Fitting a nanobody to an autophagy-related protein

The surface this nanobody covers on its target, an autophagy-related protein, is an exposed strand flanked by helices, with greasy patches set among lysines and arginines. Every effect on binding described here, like every structure, comes from a prediction model and not from an experiment.

The target sequence: MKSSFKSEYPFEKRKAEAERISQKFQNRIPVICEKVEKSDVPDIDKRKYLVPGDLTVGQFVYVIRKRIMLPPEKAIFIFVNDTLPPTASLMSAVYQEHKDKDGFLYVTYSGENTFGSNTFQF

The starting nanobody: EVQLQASGGGFVQPGGSLRLSCAASGYTISDDDMGWFRQAPGKEREFVSAILDFFPPKTYYADSVKGRFTISRDNSKNTVYLQMNSLRAEDTATYYCAPDILFFDDDLDEYYGYWGQGTQVTVSS

In silico complex, binder last:
Amino acid sequence: MKSSFKSEYPFEKRKAEAERISQKFQNRIPVICEKVEKSDVPDIDKRKYLVPGDLTVGQFVYVIRKRIMLPPEKAIFIFVNDTLPPTASLMSAVYQEHKDKDGFLYVTYSGENTFGSNTFQF
Amino acid sequence: EVQLQASGGGFVQPGGSLRLSCAASGYTISDDDMGWFRQAPGKEREFVSAILDFFPPKTYYADSVKGRFTISRDNSKNTVYLQMNSLRAEDTATYYCAPDILFFDDDLDEYYGYWGQGTQVTVSS
């Protein structure tokens, strides 16, 4: 299933929101972060984030772990366009490469690294 | 709720310094990302600085204050500080502290709705 945020709001409303954020909060990336539908990690209570572009992917993963109160022994993974971005990549670089036409970066999280398996349905 | 209290404002001459404090009661700020924002009369509220809960902490500044302002945290005092040096007339504003600076809701006008009353900084020649 595609992003819940995309299903709830028409493109022009999402685009206007991303533009307003960019004008109001310089040096922040508007990110939509949602759980992979069938993952058993906790749901996140907020999906819209203003992420400094110089955070690494790994640092953003830490933000999500804190938000869902994930026990330290449990793994979490972040996906952009169904791929795992390198943890050392800057969020600004990920945004530049993967931002949606509406101006948001769409990110999903999961408790399992199902890279390949989830994207390679024969 | 009014659980965050910004203080330390006042009148100061250009080139002067002030230190603002953001104290929380009944709430531990060391577990949160914290930020400072300001609003001059007739203008929209603008971002000033943030300190993120990483080890070591990660700090951010608006371009207009970079090099002059320093954000810091003292967890033993449950307090976030904003050291403001080389103050200018354009720094005149009410200053607010806020938690949860990495998140926003669909109602962005209420994004920082729990900021309290703020503290006035007036830089006058």
């Amino acid at each position: 299933m595609k992003s819940s945020f995309k299903s709830e709001y028409p493109f022009e409303k999402r685009k206007a929101e991303a533009e307003r954020i960019s004008q109001k909060f310089q040096n922040r990336i508007p990110v939509i972060c949602e759980k992979v539908e069938k993952s058993d990690v906790p749901d996140i209570d907020k999906r819209k984030y203003l992420v400094p572009g110089d955070l690494t992917v790994g640092q953003f993963v830490y933000v999500i772990r804190k938000r869902i109160m994930l026990p330290p022994e449990k793994a979490i993974f972040i996906f952009v366009n169904d791929t795992l971005p390198p943890t050392a990549s800057l969020m600004s670089a990920v945004y530049q490469e993967h931002k949606d036409k509406d101006g948001f970066l769409y990110v999903t999280y999961s408790g399992e690294n199902t890279f390949g398996s989830n994207t390679f349905q024969f | 709720e009014v659980q965050l209290q910004a203080s330390g404002g006042g009148f100061v001459q250009p080139g002067g310094s002030l230190r603002l404090s953001c104290a929380a009661s009944g709430y531990t700020i060391s577990d949160d990302d914290m930020g400072w924002f300001r609003q001059a009369p007739g203008k929209e509220r603008e971002f000033v600085s943030a300190i993120l809960d990483f080890f070591p902490p990660k700090t951010y500044y608006a371009d207009s204050v970079k090099g002059r302002f320093t954000i810091s945290r003292d967890n033993s005092k449950n307090t976030v500080y904003l050291q403001m040096n080389s103050l200018r007339a354009e720094d005149t504003a009410t200053y607010y502290c806020a938690p949860d600076i990495l998140f926003f809701d669909d109602d962005l006008d209420e994004y920082y709705g729990y900021w309290g009353q703020g503290t006035q900084v007036t830089v006058s020649s």

Numbering is sequential along each chain, without any antibody scheme. The binder's CDR3 loop runs along the target's strand at Lys48 to Leu50, while CDR2 reaches the target's helix bearing Tyr62 and Lys66. All mutations are in the binder, and each variant is compared with the parent sequence, the strongest predicted binder up to that point.

We begin with phenylalanine 54 to asparagine, leucine 102 to glutamine and leucine 108 to valine. On this prediction, they would make binding much weaker. The binder's Phe54 and Leu102 normally rest against the target's greasy patch around Val63, and Leu108 against its Glu17. Polar replacements plausibly suit that patch poorly, but the variant has no reliable pose to inspect.

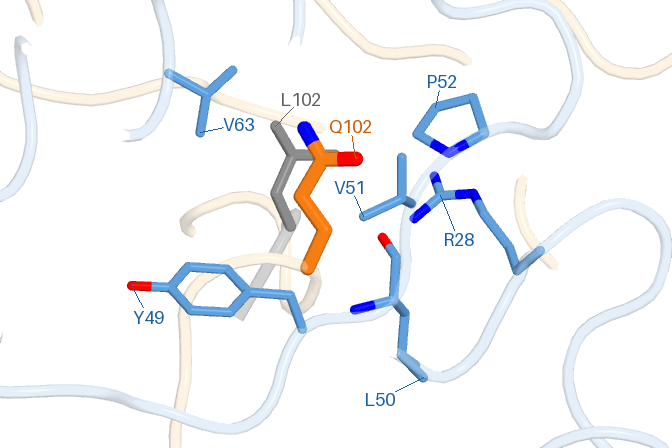
Leucine 102 to glutamine near the target's Leu50 and Val63, with the old side chain gray, the new one orange and target residues blue. Dashes in these pictures mark polar contacts in a single prediction; some don't hold up in repeat predictions, and the text doesn't count them.

The variant with leucine 52 to tyrosine, aspartate 100 to glutamine and aspartate 106 to tyrosine is predicted to bind less strongly. The aspartates give up salt bridges to the target's Arg67 and Lys48, while Leu52 only grazes the target to begin with. The new placement is uncertain, so no single mutation can be blamed.

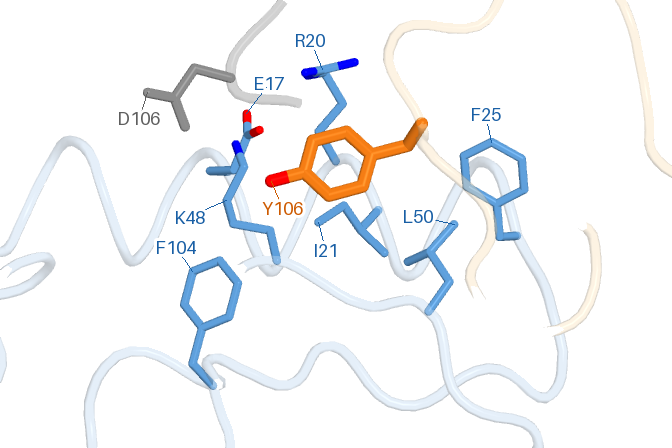
Aspartate 106 to tyrosine, laid onto the parent's pose, near the target's Arg20, Ile21 and Lys48.

Next come aspartate 33 to asparagine, phenylalanine 54 to serine and leucine 102 to methionine. I'd call them a heavy predicted loser, again without a trustworthy pose. Methionine stays greasy and Asp33 only brushes the target's Lys66, so I suspect the small, polar serine replacing a ring that covers the target's Leu55, Tyr62 and Val63.

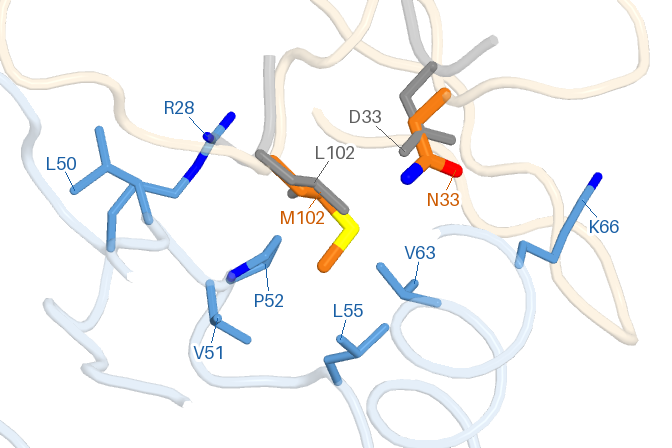
Leucine 102 to methionine and aspartate 33 to asparagine, with the target's Leu50, Val63 and Lys66.

Phenylalanine 104 to threonine with aspartate 106 to glycine would, on this prediction, leave binding about the same. Threonine loses the ring's snug contact with the target's Ile21, Tyr49 and Leu50, and both the backbone hydrogen bond and the salt bridge to its Lys48 disappear. The contacts don't explain why this costs so little. The parent sequence stays.

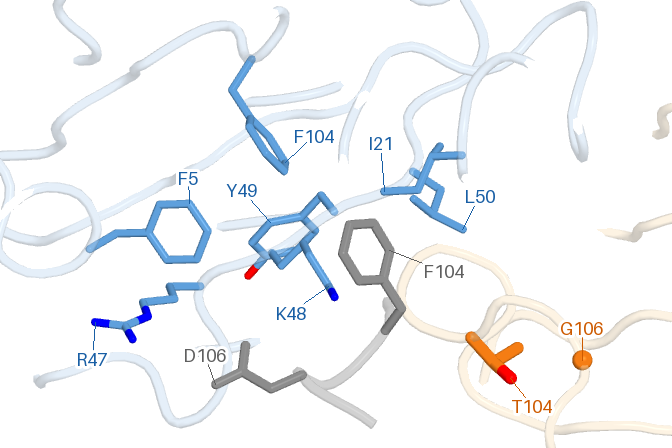
Phenylalanine 104 to threonine and aspartate 106 to glycine, with the target's Ile21, Lys48 and Leu50.

The variant carrying leucine 102 to glycine, aspartate 106 to lysine and leucine 108 to arginine is expected to bind less strongly. The pose shifts, and Gly102 trades leucine's hold on the target's Leu50 and Val63 for a backbone bond to its Arg28. Lys106 finds no partner. Arg108 pairs with the target's Glu17 but sits near its Arg20, where repulsion may offset the gain.

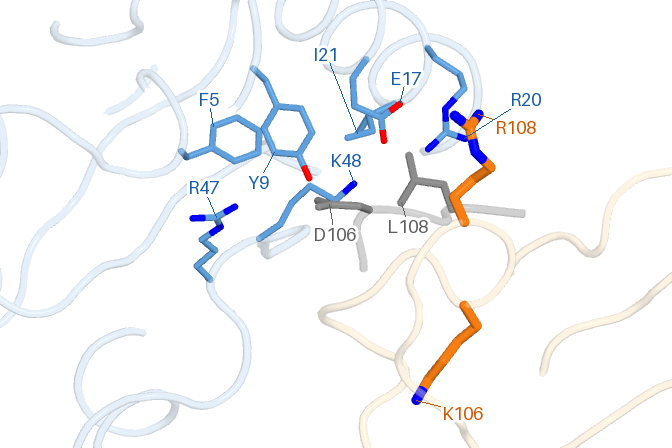
Leucine 108 to arginine and aspartate 106 to lysine, with the target's Glu17, Arg20 and Lys48.

I'd call phenylalanine 54 to leucine plus phenylalanine 104 to leucine neutral for predicted binding, and the parent is unchanged. Leu54 still meets the target's Gln59 and Tyr62, and Leu104 keeps its Ile21, Leu50 and the backbone bond to Lys48. Neither site seems to need an aromatic ring.

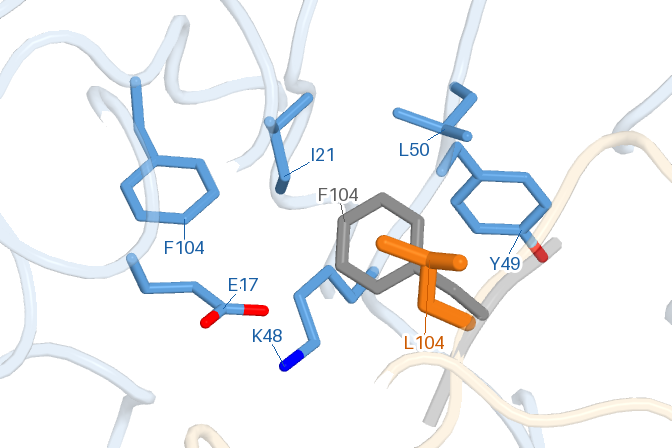
Phenylalanine 104 to leucine beside the target's Ile21, Lys48 and Leu50.

On this prediction, phenylalanine 54 to tyrosine with aspartate 105 to asparagine would make binding far weaker. No dependable pose emerges. Asp105 bonds to the target's Lys48 through backbone, which asparagine could also offer, so the likelier trouble is tyrosine's hydroxyl near the target's greasy Leu55 and Val63.

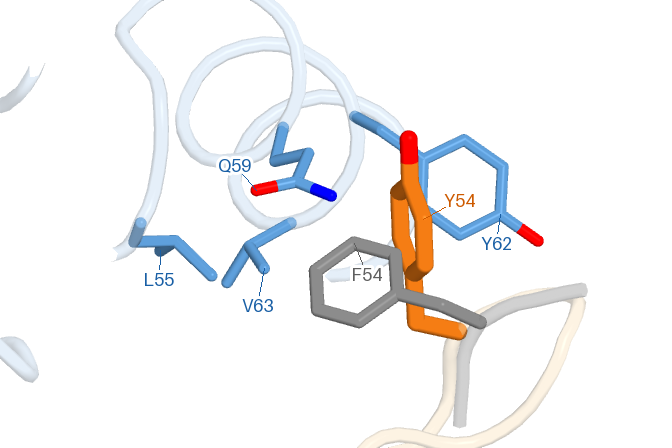
Phenylalanine 54 to tyrosine among the target's Leu55, Gln59, Tyr62 and Val63.

The aspartate 106 to methionine and aspartate 109 to tyrosine variant is predicted to bind about as strongly, and is not kept. Methionine exchanges the salt bridge to the target's Lys48 for contact with its Arg20 and Ile21, perhaps an even trade. Position 109 goes from a faint touch to no lasting contact.

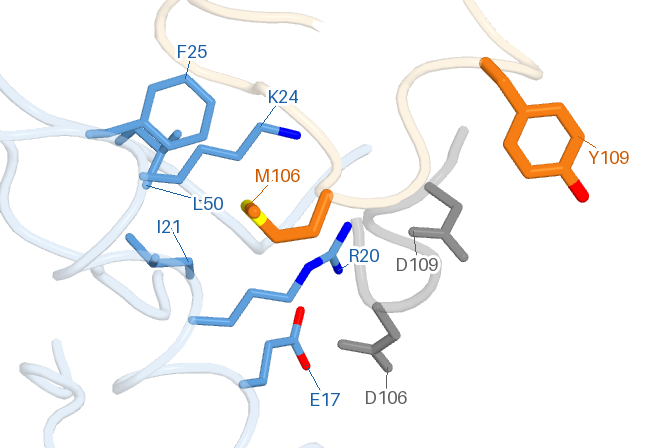
Aspartate 106 to methionine and aspartate 109 to tyrosine, with the old binder laid onto the new pose, near the target's Arg20, Ile21 and Lys24.

I'd call phenylalanine 55 to proline with aspartate 105 to threonine a predicted winner, and it becomes the parent sequence. Threonine's methyl and hydroxyl suit its new neighbours: it leaves the target's Lys48 to lean on Phe25 and hydrogen bond with Arg28. The pose shifts, giving the binder's Phe103 a backbone bond to the target's Leu50. Neither residue at 55 holds a steady contact, though proline may stiffen CDR2.

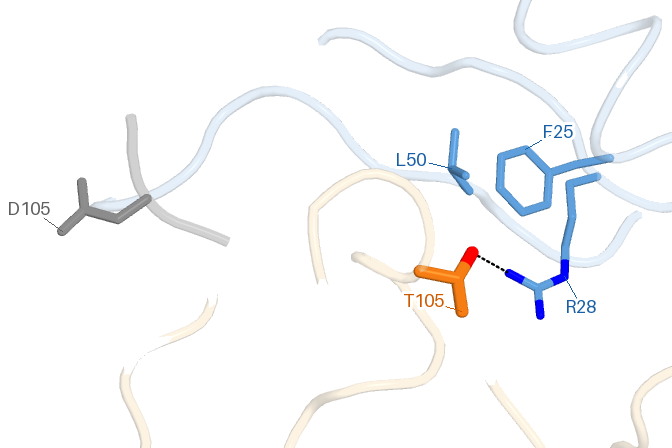
Aspartate 105 to threonine, with the old binder laid onto the new pose, near the target's Phe25 and Arg28.

Phenylalanine 104 to leucine with threonine 105 to arginine would, on this prediction, weaken binding. Leu104 moves from the ring's spot by the target's Lys46, Tyr49 and Arg67 back to Ile21 and Leu50. Arg105 bonds to the target's Lys48 through backbone, abandoning Phe25 and Arg28. Leucine was tolerated earlier, which casts suspicion on arginine, though the parent differs.

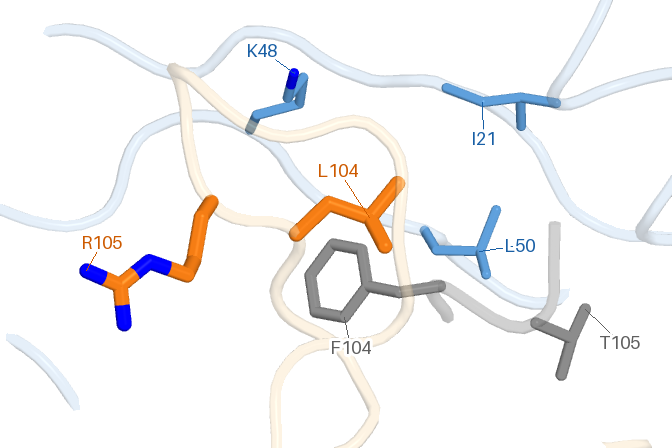
Phenylalanine 104 to leucine and threonine 105 to arginine, with the old binder laid onto the new pose, beside the target's Ile21, Lys48 and Leu50.

In CDR1, the aspartate 32 to isoleucine and aspartate 33 to glutamate variant is predicted to bind less strongly. Position 32 only skims the target's Lys66 either way, and Glu33 loses the salt bridge Asp33 makes to it in this parent. The pose also shifts, breaking the binder's backbone bonds to the target's Arg28 and Leu50, so the cause is unclear.

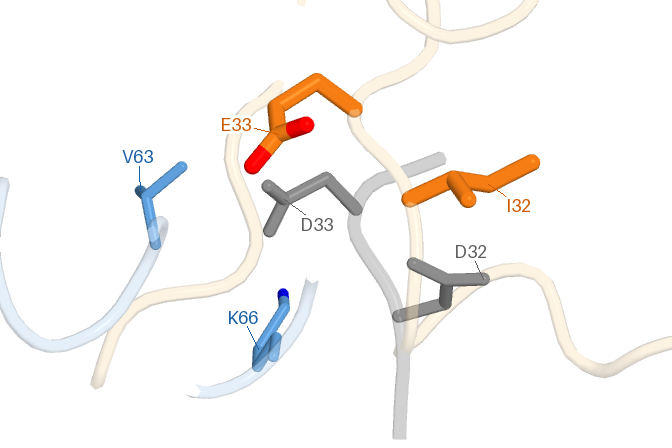
Aspartate 33 to glutamate and aspartate 32 to isoleucine near the target's Val63 and Lys66.

I'd call phenylalanine 54 to leucine with phenylalanine 103 to alanine a winner in the model, and both carry forward. Leu54 preserves contact with the target's Gln59 and Tyr62. Ala103 gives up the ring's broad footprint and settles against the target's Lys46 and Tyr49. Less bulk may let the binder reseat: its Pro55 now reaches the target's Tyr62, and its Lys58 pairs with the target's Asp54.

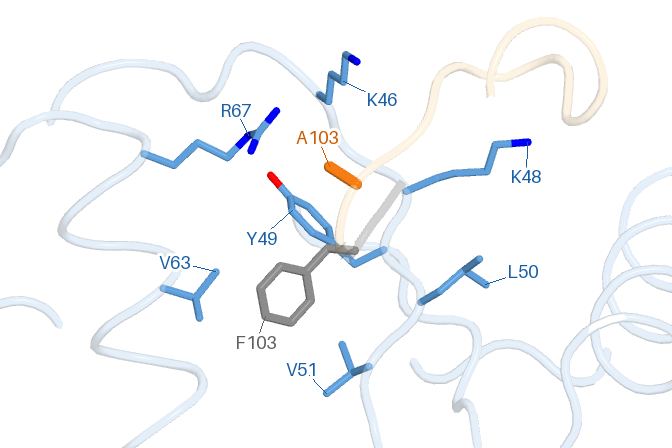
Phenylalanine 103 to alanine near the target's Lys46, Tyr49 and Leu50.

On this prediction, aspartate 33 to histidine, aspartate 106 to arginine and aspartate 109 to glycine would make binding stronger, giving a new parent sequence. His33 and Arg106 forfeit salt bridges to the target's Lys66 and Arg47, but Arg106 keeps a backbone bond to its Lys48 and removes an acid from beside its Glu8. Glycine's flexibility may be what lets the backbone at 109 bond to the target's Glu17 and Arg20. The binder's Asp107 also gains the target's Phe5 and Tyr9.

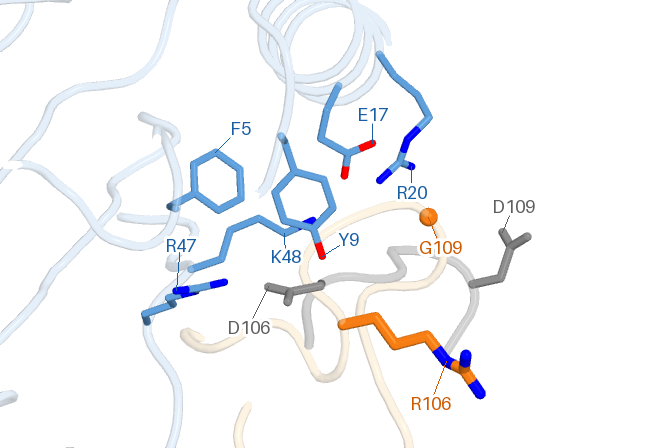
Aspartate 106 to arginine and aspartate 109 to glycine, with the target's Glu17, Arg20, Arg47 and Lys48.

The leucine 108 to lysine and tyrosine 111 to arginine variant is expected to bind less strongly. Leu108 nestles against the target's Tyr9, Lys13 and Glu17, and Tyr111 against its Phe25. Neither replacement keeps a stable contact, perhaps because these charged side chains prefer water.

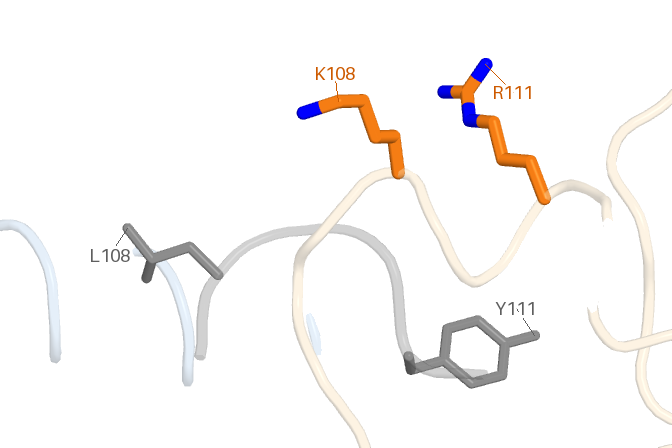
Leucine 108 to lysine and tyrosine 111 to arginine, with the old binder laid onto the new pose and no target residue close enough to draw.

I'd call aspartate 100 to asparagine with tyrosine 111 to leucine a predicted loser. Leu111 still touches the target's Phe25, but Asn100 replaces salt bridges to its Lys46 and Arg67 with a hydrogen bond to Arg67. The missing charge looks the likelier cost.

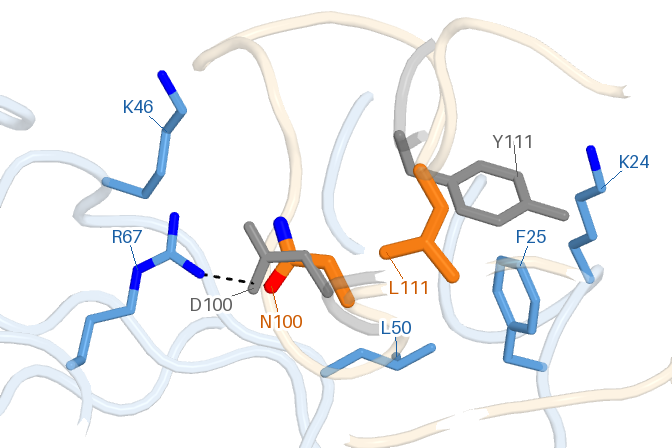
Tyrosine 111 to leucine and aspartate 100 to asparagine, with the target's Phe25, Lys46 and Arg67.

Alanine 103 to lysine with glycine 109 to serine would, on this prediction, make binding much weaker. Lys103 puts a positive charge against the target's Lys46, and Ser109 loses the backbone bonds to its Glu17 and Arg20. Either could drive the accompanying shift, which separates the binder's Asp100 from the target's Lys46.

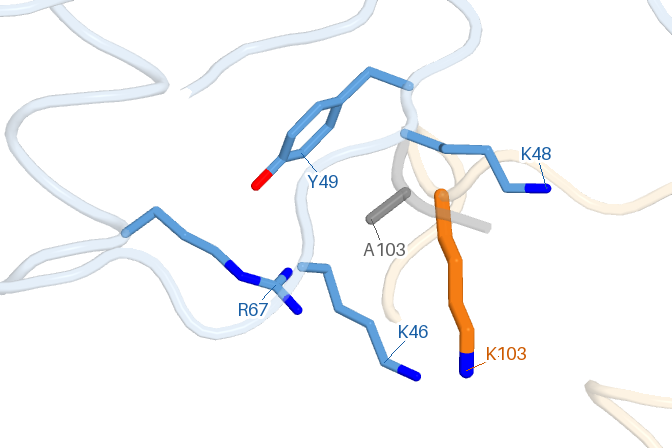
Alanine 103 to lysine near the target's Lys46, Tyr49 and Arg67.

The leucine 52 to isoleucine and aspartate 100 to leucine variant is predicted to bind far less strongly. Ile52 loosens contact with the target's Leu55. Leu100, unable to pair with the target's Lys46 and Arg67, ends up against its Pro52 as the binder moves, again suggesting that the acid is an anchor.

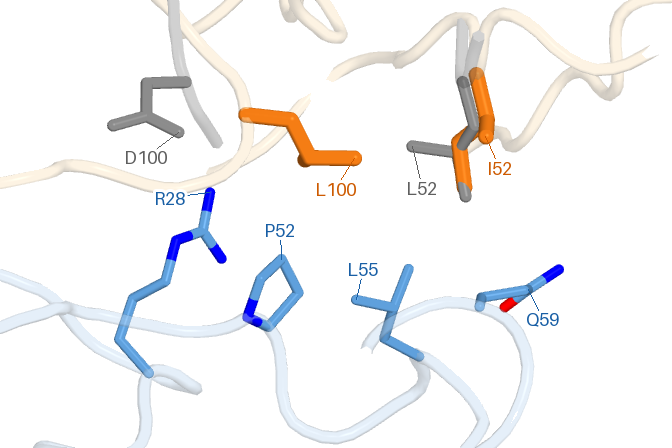
Aspartate 100 to leucine and leucine 52 to isoleucine, with the old binder laid onto the new pose, near the target's Pro52 and Leu55.

The best design overall is the last parent sequence, carrying His33, Leu54, Pro55, Ala103, Thr105, Arg106 and Gly109. Its modelled interface is confident, and it is predicted to bind far more strongly than the start.

The final nanobody: EVQLQASGGGFVQPGGSLRLSCAASGYTISDDHMGWFRQAPGKEREFVSAILDLPPPKTYYADSVKGRFTISRDNSKNTVYLQMNSLRAEDTATYYCAPDILAFTRDLGEYYGYWGQGTQVTVSS

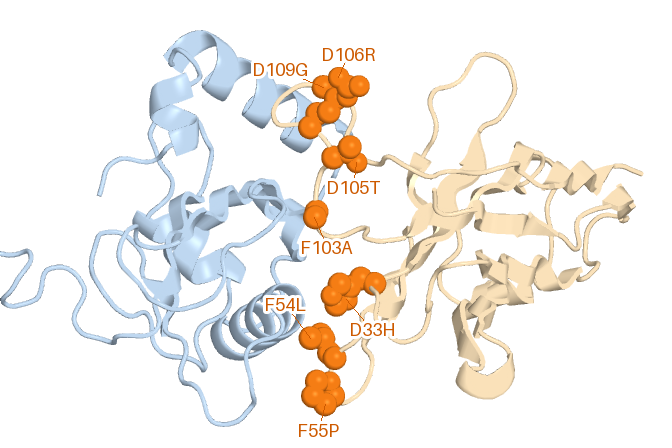
The final complex, with the target pale blue, the binder pale orange and side chains that differ from the start as orange spheres.

The predictions favor a binder whose backbone at 102 and 104 pairs with the target's Leu50 and Lys48, with an acid at 100 facing the target's Lys46 and Arg67. They favor greasy side chains at 54 against the target's Tyr62, at 102 against its Val63 and at 108 against its Tyr9, plus tyrosine at 111 by its Phe25. Small residues suit 103 and 109, and threonine accompanies a gain at 105, while 104 and 106 tolerate more variety.

They disfavor polar groups at 54, removing the charge at 100, and positive charges at 103, 108 or 111. Since every variant combines mutations, each of these preferences remains an inference.